User: The target is a DUF1292 domain-containing protein from Negativicutes: MKVRYIGPNQGVDAFTSNKIYAVVGVKVPWIKIIDDSGEDYVYLINEPRLLDSEVSGKFEIVEDDENGTLKKAFDEAKKWANPN

The starting nanobody, numbered sequentially along the chain, is: QVQLVESGGGLVQTGDSLRLSCAASGRTSSIDPMGWFRQAPGKERELVAAISKDSPNTYYADFAKGRFTISRDNAKNMLYLRMSSLKPEDTAVYYCAAYVLVPVGLKKKLKIYWGQGTQVTVSS

Structure prediction before any mutation:
């Protein structure tokens, strides 16, 4: 499973604009990604940014598994991002 | 930093009800969500149900809908699973899970704490 980060670069070792990242786990609303550091960290599916960044990018699905795990997670994350 | 202890498992018959409990201790204020997983022999551990802390949203696996109820008592740091209409295919070790979002510098890791499990056996 893979996503593309679209947005401003995040720090020196988190995300680079337009770069593709391996997804190594999904727990809605979080996604576990091997970022630019080479280590796994979790990010919000709908708000991929460092804690001190005021500007977020977004993820695009590049490669999903045969069960559509990323697609389901992205759809479900919309519910978590809008709890009322 | 978080300890989870399950109880309430046992041997029951098809159609019976059973209530599992999970006591959480340690640094419990940062736990969100909590859930129940199960693992049958020769199968991978699978999610049964999950519950959020503050706005109690619940999730149930398809096999649990209508038969199982997850609940949480934040004051007592307890998680519960009421299981009804039990079937032999519900036979498994049931695990309590607690999710903790841990800051690491400007990033976060999601840590999952597990209990030791409690056996549920449903005879025909």
């Amino acid at each position: 499973m893979k996503v593309r980060y679209i947005g401003p670069n995040q720090g020196v070792d988190a995300f680079t604009s337009n770069k593709i990242y391996a997804v190594v786990g999904v727990k809605v609303p979080w996604i576990k990604i091997i970022d630019d550091s080479g280590e796994d960290y979790v990010y919000l599916i709908n708000e991929p940014r460092l804690l001190d960044s005021e500007v977020s990018g977004k993820f695009e699905i590049v490669e999903d598994d045969e069960n559509g795990t990323l697609k389901k997670a992205f759809d479900e994350a919309k519910k978590w991002a809008n709890p009322n | 930093q978080v300890q989870l202890v399950e109880s309430g498992g046992g041997l029951v018959q098809t159609g019976d009800s059973l209530r599992l409990s999970c006591a959480a201790s340690g640094r419990t204020s940062s736990i969100d969500p909590m859930g129940w997983f199960r693992q049958a022999p020769g199968k991978e551990r699978e999610l049964v149900a999950a519950i959020s802390k503050d706005s109690p949203n619940t999730y149930y696996a398809d096999f649990a809908k209508g038969r199982f109820t997850i609940s949480r008592d934040n004051a007592k740091n307890m998680l519960y699973l009421r299981m009804s209409s039990l079937k032999p295919e519900d036979t498994a070790v049931y695990y309590c899970a607690a999710y903790v979002l841990v800051p690491v510098g400007l990033k976060k890791k999601l840590k999952i704490y597990w209990g030791q499990g409690t056996q549920v056996t449903v005879s025909s």

Advisor: All structures and binding effects here are computed rather than measured.

User: How would L101V+G105Y+L106V, in the binder's CDR3, change the interaction with the target?

Advisor: The starting design has no reliable pose, so the old residues have no known partners. The changes are predicted to weaken binding, and the variant cannot be placed reliably either. The start remains the parent.

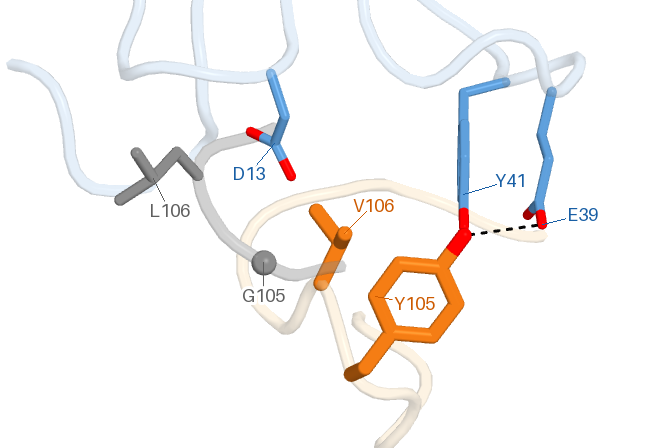
L106V and G105Y near target Asp13, Glu39 and Tyr41, with the old binder overlaid on the new pose (old side chains gray, new orange, target blue). Throughout, dashed lines are the polar contacts of just the one model drawn; the description keeps to bonds found in a majority of the models.

User: Is G105Y+K107R+K109Y, in the same unplaced loop, predicted to be a stronger binder?

Advisor: No, a weaker one. It adds aromatic bulk, but the pose stays uncertain, leaving no contacts to explain the result.

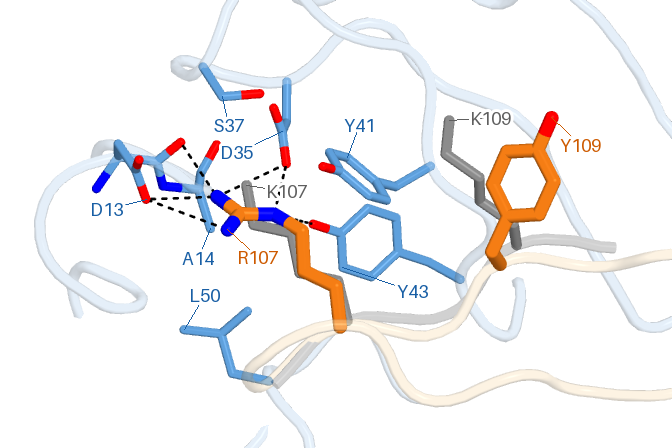
K107R and K109Y near target Asp13, Asp35, Tyr41 and Tyr43.

User: Is L101K+L106S+K109T, which replaces both of these CDR3 leucines with polar residues, expected to weaken binding?

Advisor: Yes. No dependable pose emerges, and no single change can be blamed.

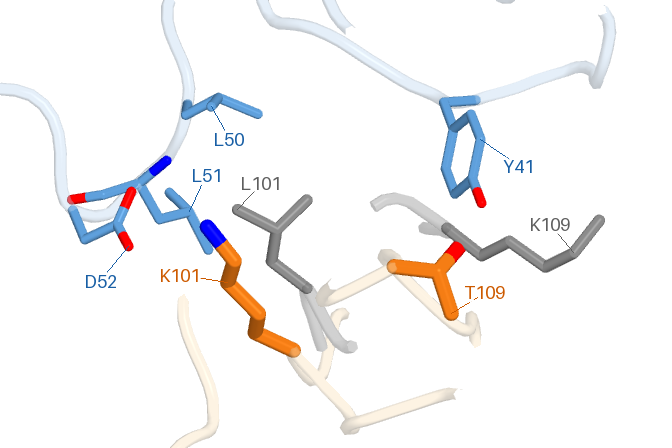
K109T and L101K near target Tyr41, Leu50, Leu51 and Asp52, with the old binder overlaid on the new pose.

User: Would D32Y+L106V+L110V, spanning CDR1 and CDR3, be expected to raise or lower binding?

Advisor: Lower it, most likely. Neither the old residues nor the new have trustworthy contacts, so the cause is unclear.

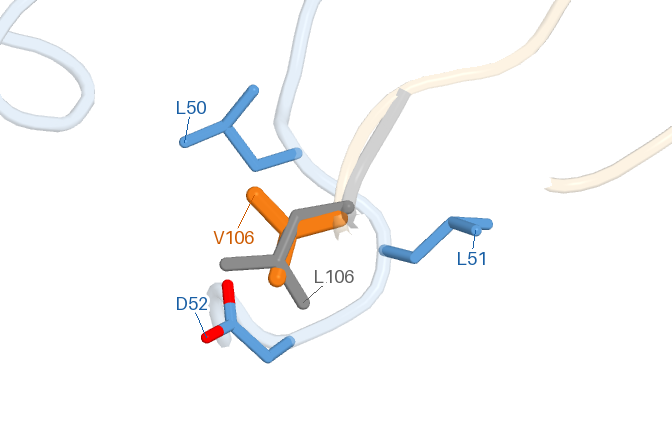
L106V near target Leu50, Leu51 and Asp52.

User: Suppose Y99R+L101H+K107I were introduced into CDR3. What would happen?

Advisor: Predicted binding would weaken. The binder still finds no settled position, and the starting design stays the parent.

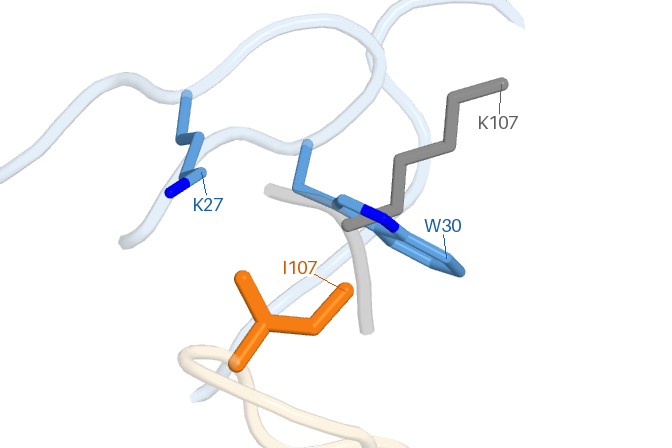
K107I and target Lys27 and Trp30, with the old binder overlaid on the new pose.

User: Lys108 in CDR3 has no established partner either. How would K108A change the interaction?

Advisor: It is predicted to strengthen it, and this variant becomes the parent. A credible pose appears, with binder Ala108 hydrogen-bonded backbone to backbone with Val42, in a target strand. A small side chain probably lets the backbones approach where a long, charged one could not.

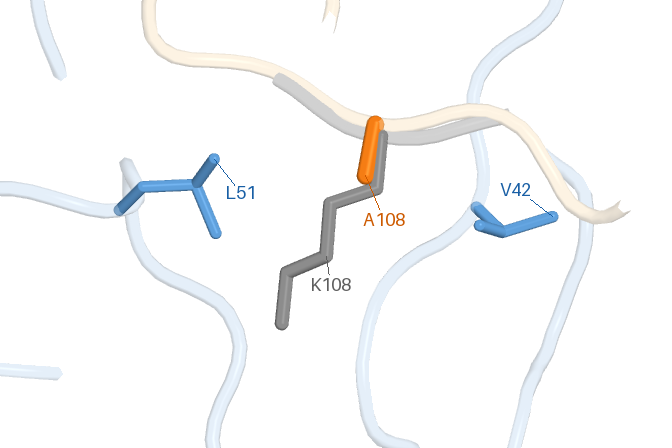
K108A beside target Val42 and Leu51.

User: Val104 in CDR3 rests against target Tyr41. Is V104W a stronger binder in the predictions?

Advisor: No, it is weaker, and the pose becomes unreliable. Tryptophan may be too large for the space beside Tyr41.

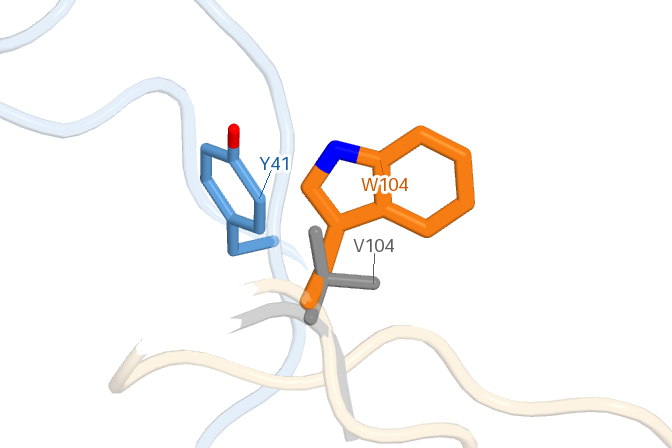
V104W beside target Tyr41.

User: Asn57 in CDR2 contacts target Lys79 and Trp80, hydrogen-bonding to the Lys79 backbone. In CDR3, Leu106 meets target Leu50 and Asp52 and pairs backbones with Leu51, while Leu110 touches target Lys27, Trp30 and Val42. Does N57P+L106M+L110A weaken predicted binding?

Advisor: Yes, greatly, and no clear pose survives. Proline cannot donate asparagine's hydrogen bond, and alanine offers less nonpolar surface than leucine. Either could contribute, as could the methionine.

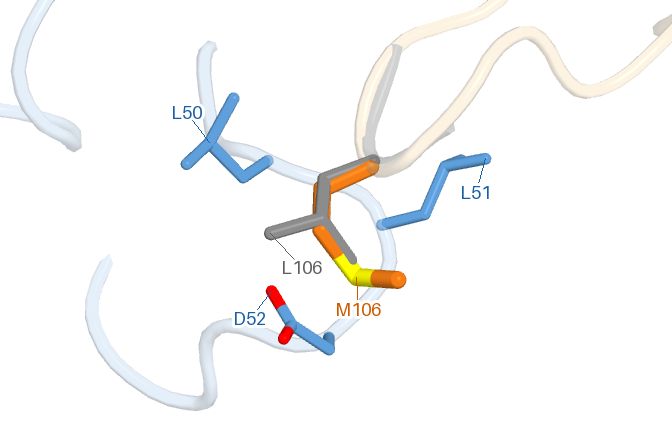
L106M beside target Leu50, Leu51 and Asp52.

User: Pro33 in CDR1 touches target Trp80. Lys107 in CDR3 forms salt bridges with target Asp13 and Asp35, bonds to the Asp13 backbone, and lies against Ala14, Tyr41 and Leu50. Would P33I+K107H be expected to raise or lower binding?

Advisor: Raise it, most likely, giving a new parent. Ile33 reaches target Pro29 as well as Trp80, though binder Ser52 loses Trp80. His107 keeps lysine's packing and hydrogen-bonds to target Asp13, Asp35 and Tyr43. Its ring seems to suit this acidic, aromatic pocket, but the credit cannot be divided between the changes.

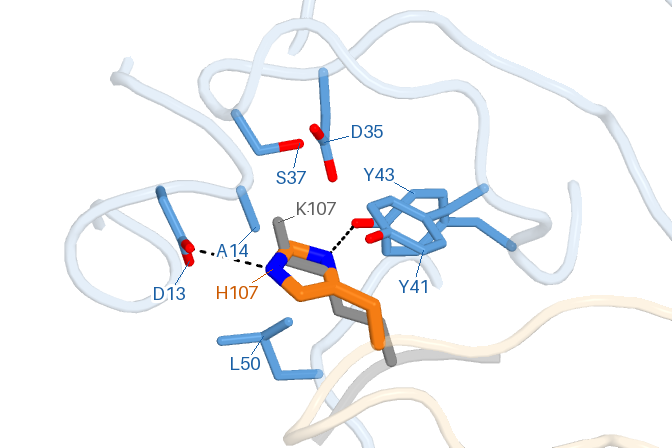
K107H among target Asp13, Ala14, Asp35, Tyr41, Tyr43 and Leu50.

User: Ser55 in CDR2 has no lasting contact, Gly105 grazes target Leu51, and Leu110 still meets target Lys27, Trp30 and Val42. What would happen with S55D+G105E+L110I?

Advisor: Predicted binding would fall sharply, with no dependable pose left. The added negative charges may be unwelcome near the target's acidic residues, or the loop may need glycine's flexibility.

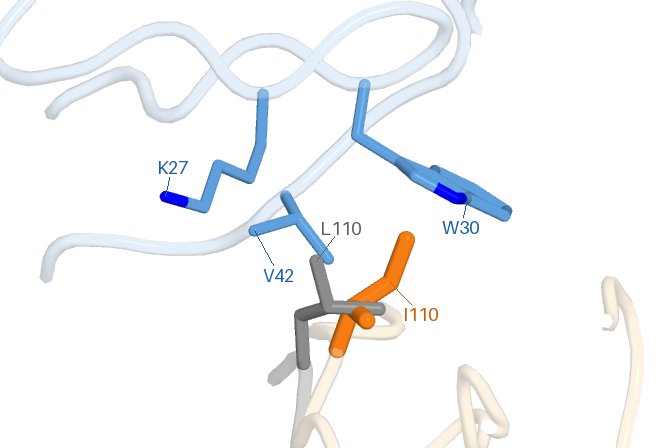
L110I near target Lys27, Trp30 and Val42, with the variant overlaid on the earlier pose.

User: Thr58 in CDR2 brushes target Lys79, Trp80 and Pro83. In CDR3, Tyr99 lies against target Trp30, and Val102 has no steady partner. How would T58I+Y99D+V102I change the interaction?

Advisor: It is predicted to strengthen it, and all three changes carry forward. Ile58 forms a backbone hydrogen bond with target Ala81. Asp99 stays against Trp30, hydrogen-bonds to it and forms a salt bridge with target Lys27, while Ile102 remains unengaged. The new polar bonds plausibly outweigh the packing lost between binder Tyr59 and target Glu76, and between binder Leu110 and target Lys27.

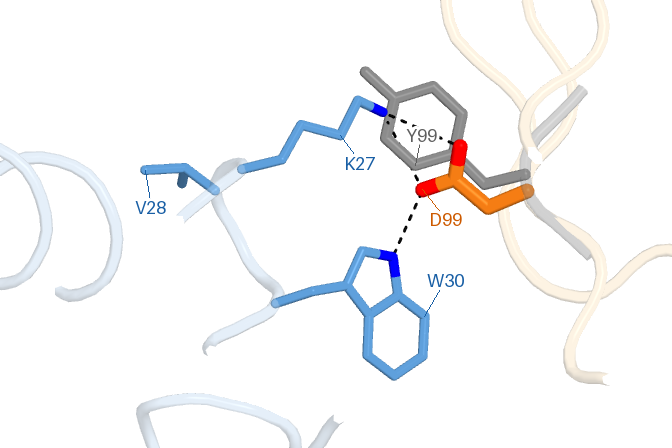
Y99D beside target Lys27, Val28 and Trp30.

User: Pro56 in CDR2 skims target Ala81 and Pro83, Asn57 touches target Trp80, and Leu106 retains its contacts with target Leu50, Leu51 and Asp52. Is P56S+N57K+L106P predicted to bind more strongly?

Advisor: No, more weakly. The pose shifts: Lys57 keeps Trp80, but Ser56 loses contact and Pro106 only grazes Asp52. Binder Phe37 and Ala97 reach target Trp30, and Ile33 trades target Pro29 for Leu44. Binder Asp99 loses its salt bridge and Leu101 leaves Trp30, so the shift seems to cost more than it gains.

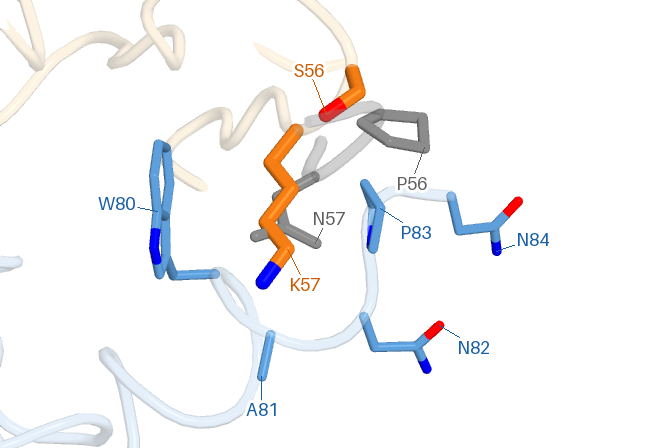
N57K and P56S near target Trp80, Ala81, Asn82, Pro83 and Asn84.

User: Ala50 in CDR2 sits against target Trp80, and the parent still has Asn57 and Leu106. Is A50G+N57K+L106P expected to be a weaker binder?

Advisor: No, a stronger one, and it becomes the parent. Gly50 only brushes Trp80, Lys57 lies against target Trp80 and Ala81, and Ile58 reaches target Pro83. Pro106 keeps the Leu50 contact and the Leu51 backbone bond. The previous variant shares N57K+L106P, so the difference lies in gaining Gly50, keeping Pro56, or both. Glycine may give Trp80 room.

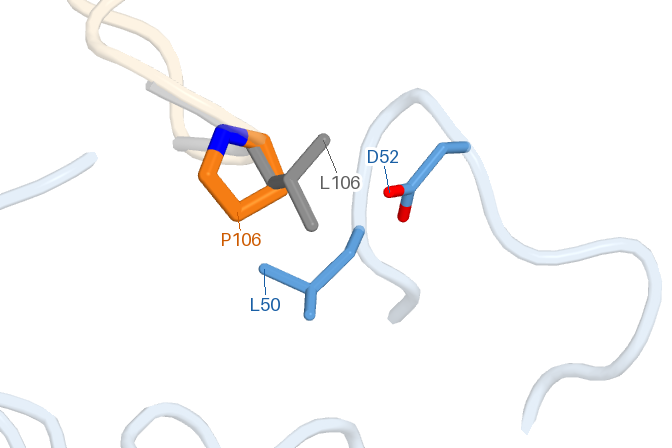
L106P beside target Leu50 and Asp52.

User: Ile33 nestles against target Pro29, Trp30 and Trp80. Tyr59 in CDR2 hydrogen-bonds to Glu76 on a target helix and touches Lys79 and Trp80. Would I33F+Y59F raise or lower predicted binding?

Advisor: Lower it, by a large margin. Phe33 loses Trp80, and Phe59, lacking the hydroxyl, keeps only Trp80. Binder Asp32 also leaves Trp30, and Lys57 leaves Ala81. A poorly fitting ring and the missing hydrogen bond may both contribute.

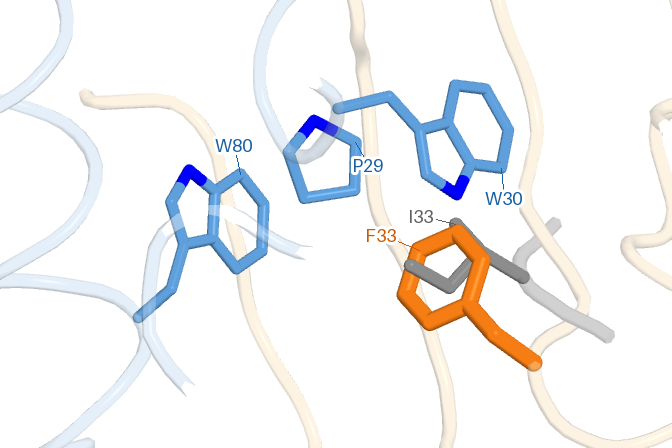
I33F beside target Pro29, Trp30 and Trp80.

User: Suppose Y59H alone were introduced at that same tyrosine. What would happen?

Advisor: Predicted binding would weaken. His59 still hydrogen-bonds to target Glu76 and touches Lys79 and Trp80, so the contacts do not explain the drop. The smaller ring may fill the site less well.

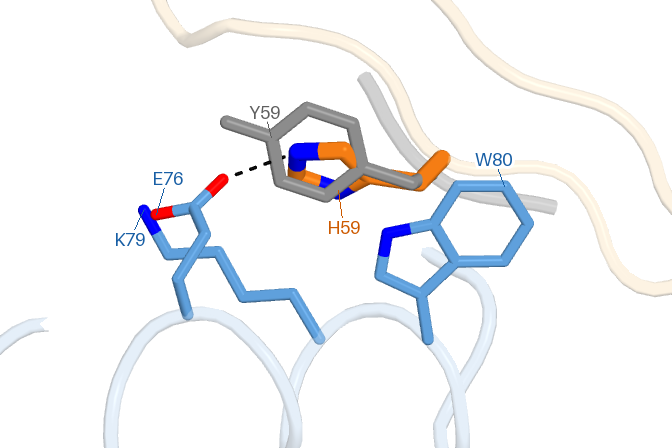
Y59H beside target Glu76, Lys79 and Trp80.

User: Asp32 in CDR1 leans on target Trp30, Asp99 hydrogen-bonds to it, and Ile33 spans target Pro29, Trp30 and Trp80. How would D32N+I33P+D99A change the interaction?

Advisor: It is predicted to weaken it greatly. Asn32 just skims Trp30, Pro33 keeps only Trp80, and Ala99 has no steady partner. Binder Ile58 also loses its bond to target Ala81. Loosening the hold on Trp30 from several sides is the likely cause.

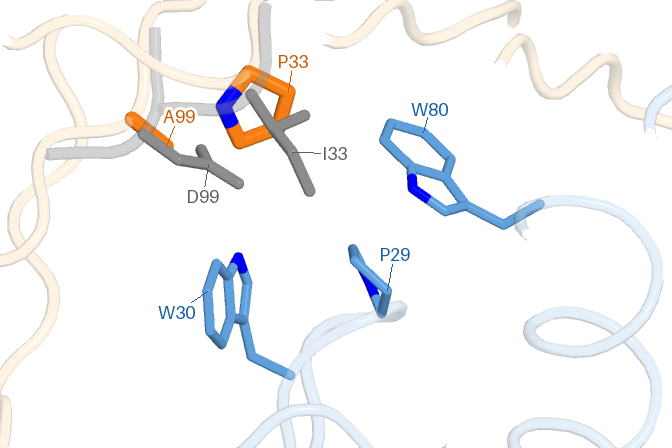
I33P and D99A near target Pro29, Trp30 and Trp80.

User: Gly50 grazes target Trp80, and Pro56 brushes target Ala81, Asn82 and Pro83. Is G50Y+P56H a stronger binder in the predictions?

Advisor: No, a far weaker one. Tyr50 gains packing with target Val28, Pro29 and Trp80, but His56 has no lasting contact. Binder Lys57 and Ile58 lose Ala81, and Ile58 also loses Pro83. The tyrosine may wedge CDR2 away from the target's tail, or the loop may need proline's rigidity.

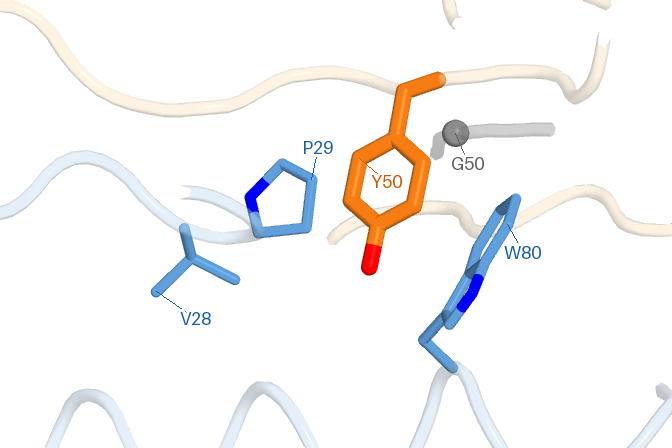
G50Y beside target Val28, Pro29 and Trp80.

User: Leu110 now touches target Trp30 and Val42. Is L110I alone expected to weaken binding?

Advisor: Yes. Ile110 touches the same residues, so the contacts offer no explanation. Branching closer to the backbone may fit less comfortably.

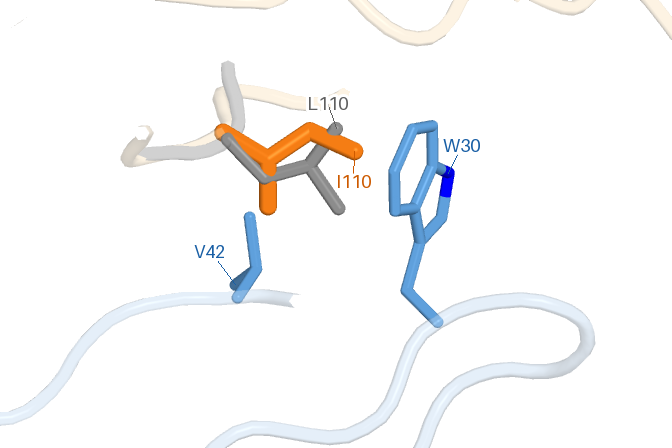
L110I beside target Trp30 and Val42.

User: Which design comes out best, and what does this target want?

Advisor: The best carries P33I+A50G+N57K+T58I+Y99D+V102I+L106P+K107H+K108A. It is predicted to bind far better than the start, with moderate confidence in the interface.

Its sequence is: QVQLVESGGGLVQTGDSLRLSCAASGRTSSIDIMGWFRQAPGKERELVAGISKDSPKIYYADFAKGRFTISRDNAKNMLYLRMSSLKPEDTAVYYCAADVLIPVGPHAKLKIYWGQGTQVTVSS

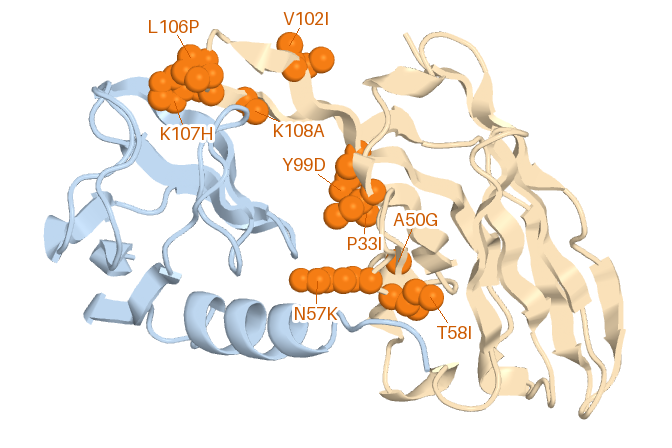
The final complex, with the target pale blue, the binder pale orange and side chains that differ from the start as orange spheres.

In CDR3, the predictions favor a small alanine at 108, pairing backbones with target Val42. Beside it, His107 bonds to target Asp13, Asp35 and Tyr43, Lys109 forms a salt bridge with target Asp40, and Pro106 pairs with target Leu51. A compact Val104 suits target Tyr41.

Around target Trp30 they favor the aliphatic binder residues Ile33, Leu101 and Leu110, with Asp32 alongside and Asp99 accepting a hydrogen bond. Near target Trp80 they favor a small residue at 50, Pro56, Lys57 and Ile58 along the target's tail, and Tyr59 reaching target Glu76. Framework Asp62 adds a salt bridge with target Lys79.

They disfavor lysine at 108, tryptophan at 104, histidine at 59 and isoleucine at 110, each tested alone. Large rings at 33 or 50 and replacements of Gly105 or Pro56 also look unfavorable, though that evidence comes only from combined changes.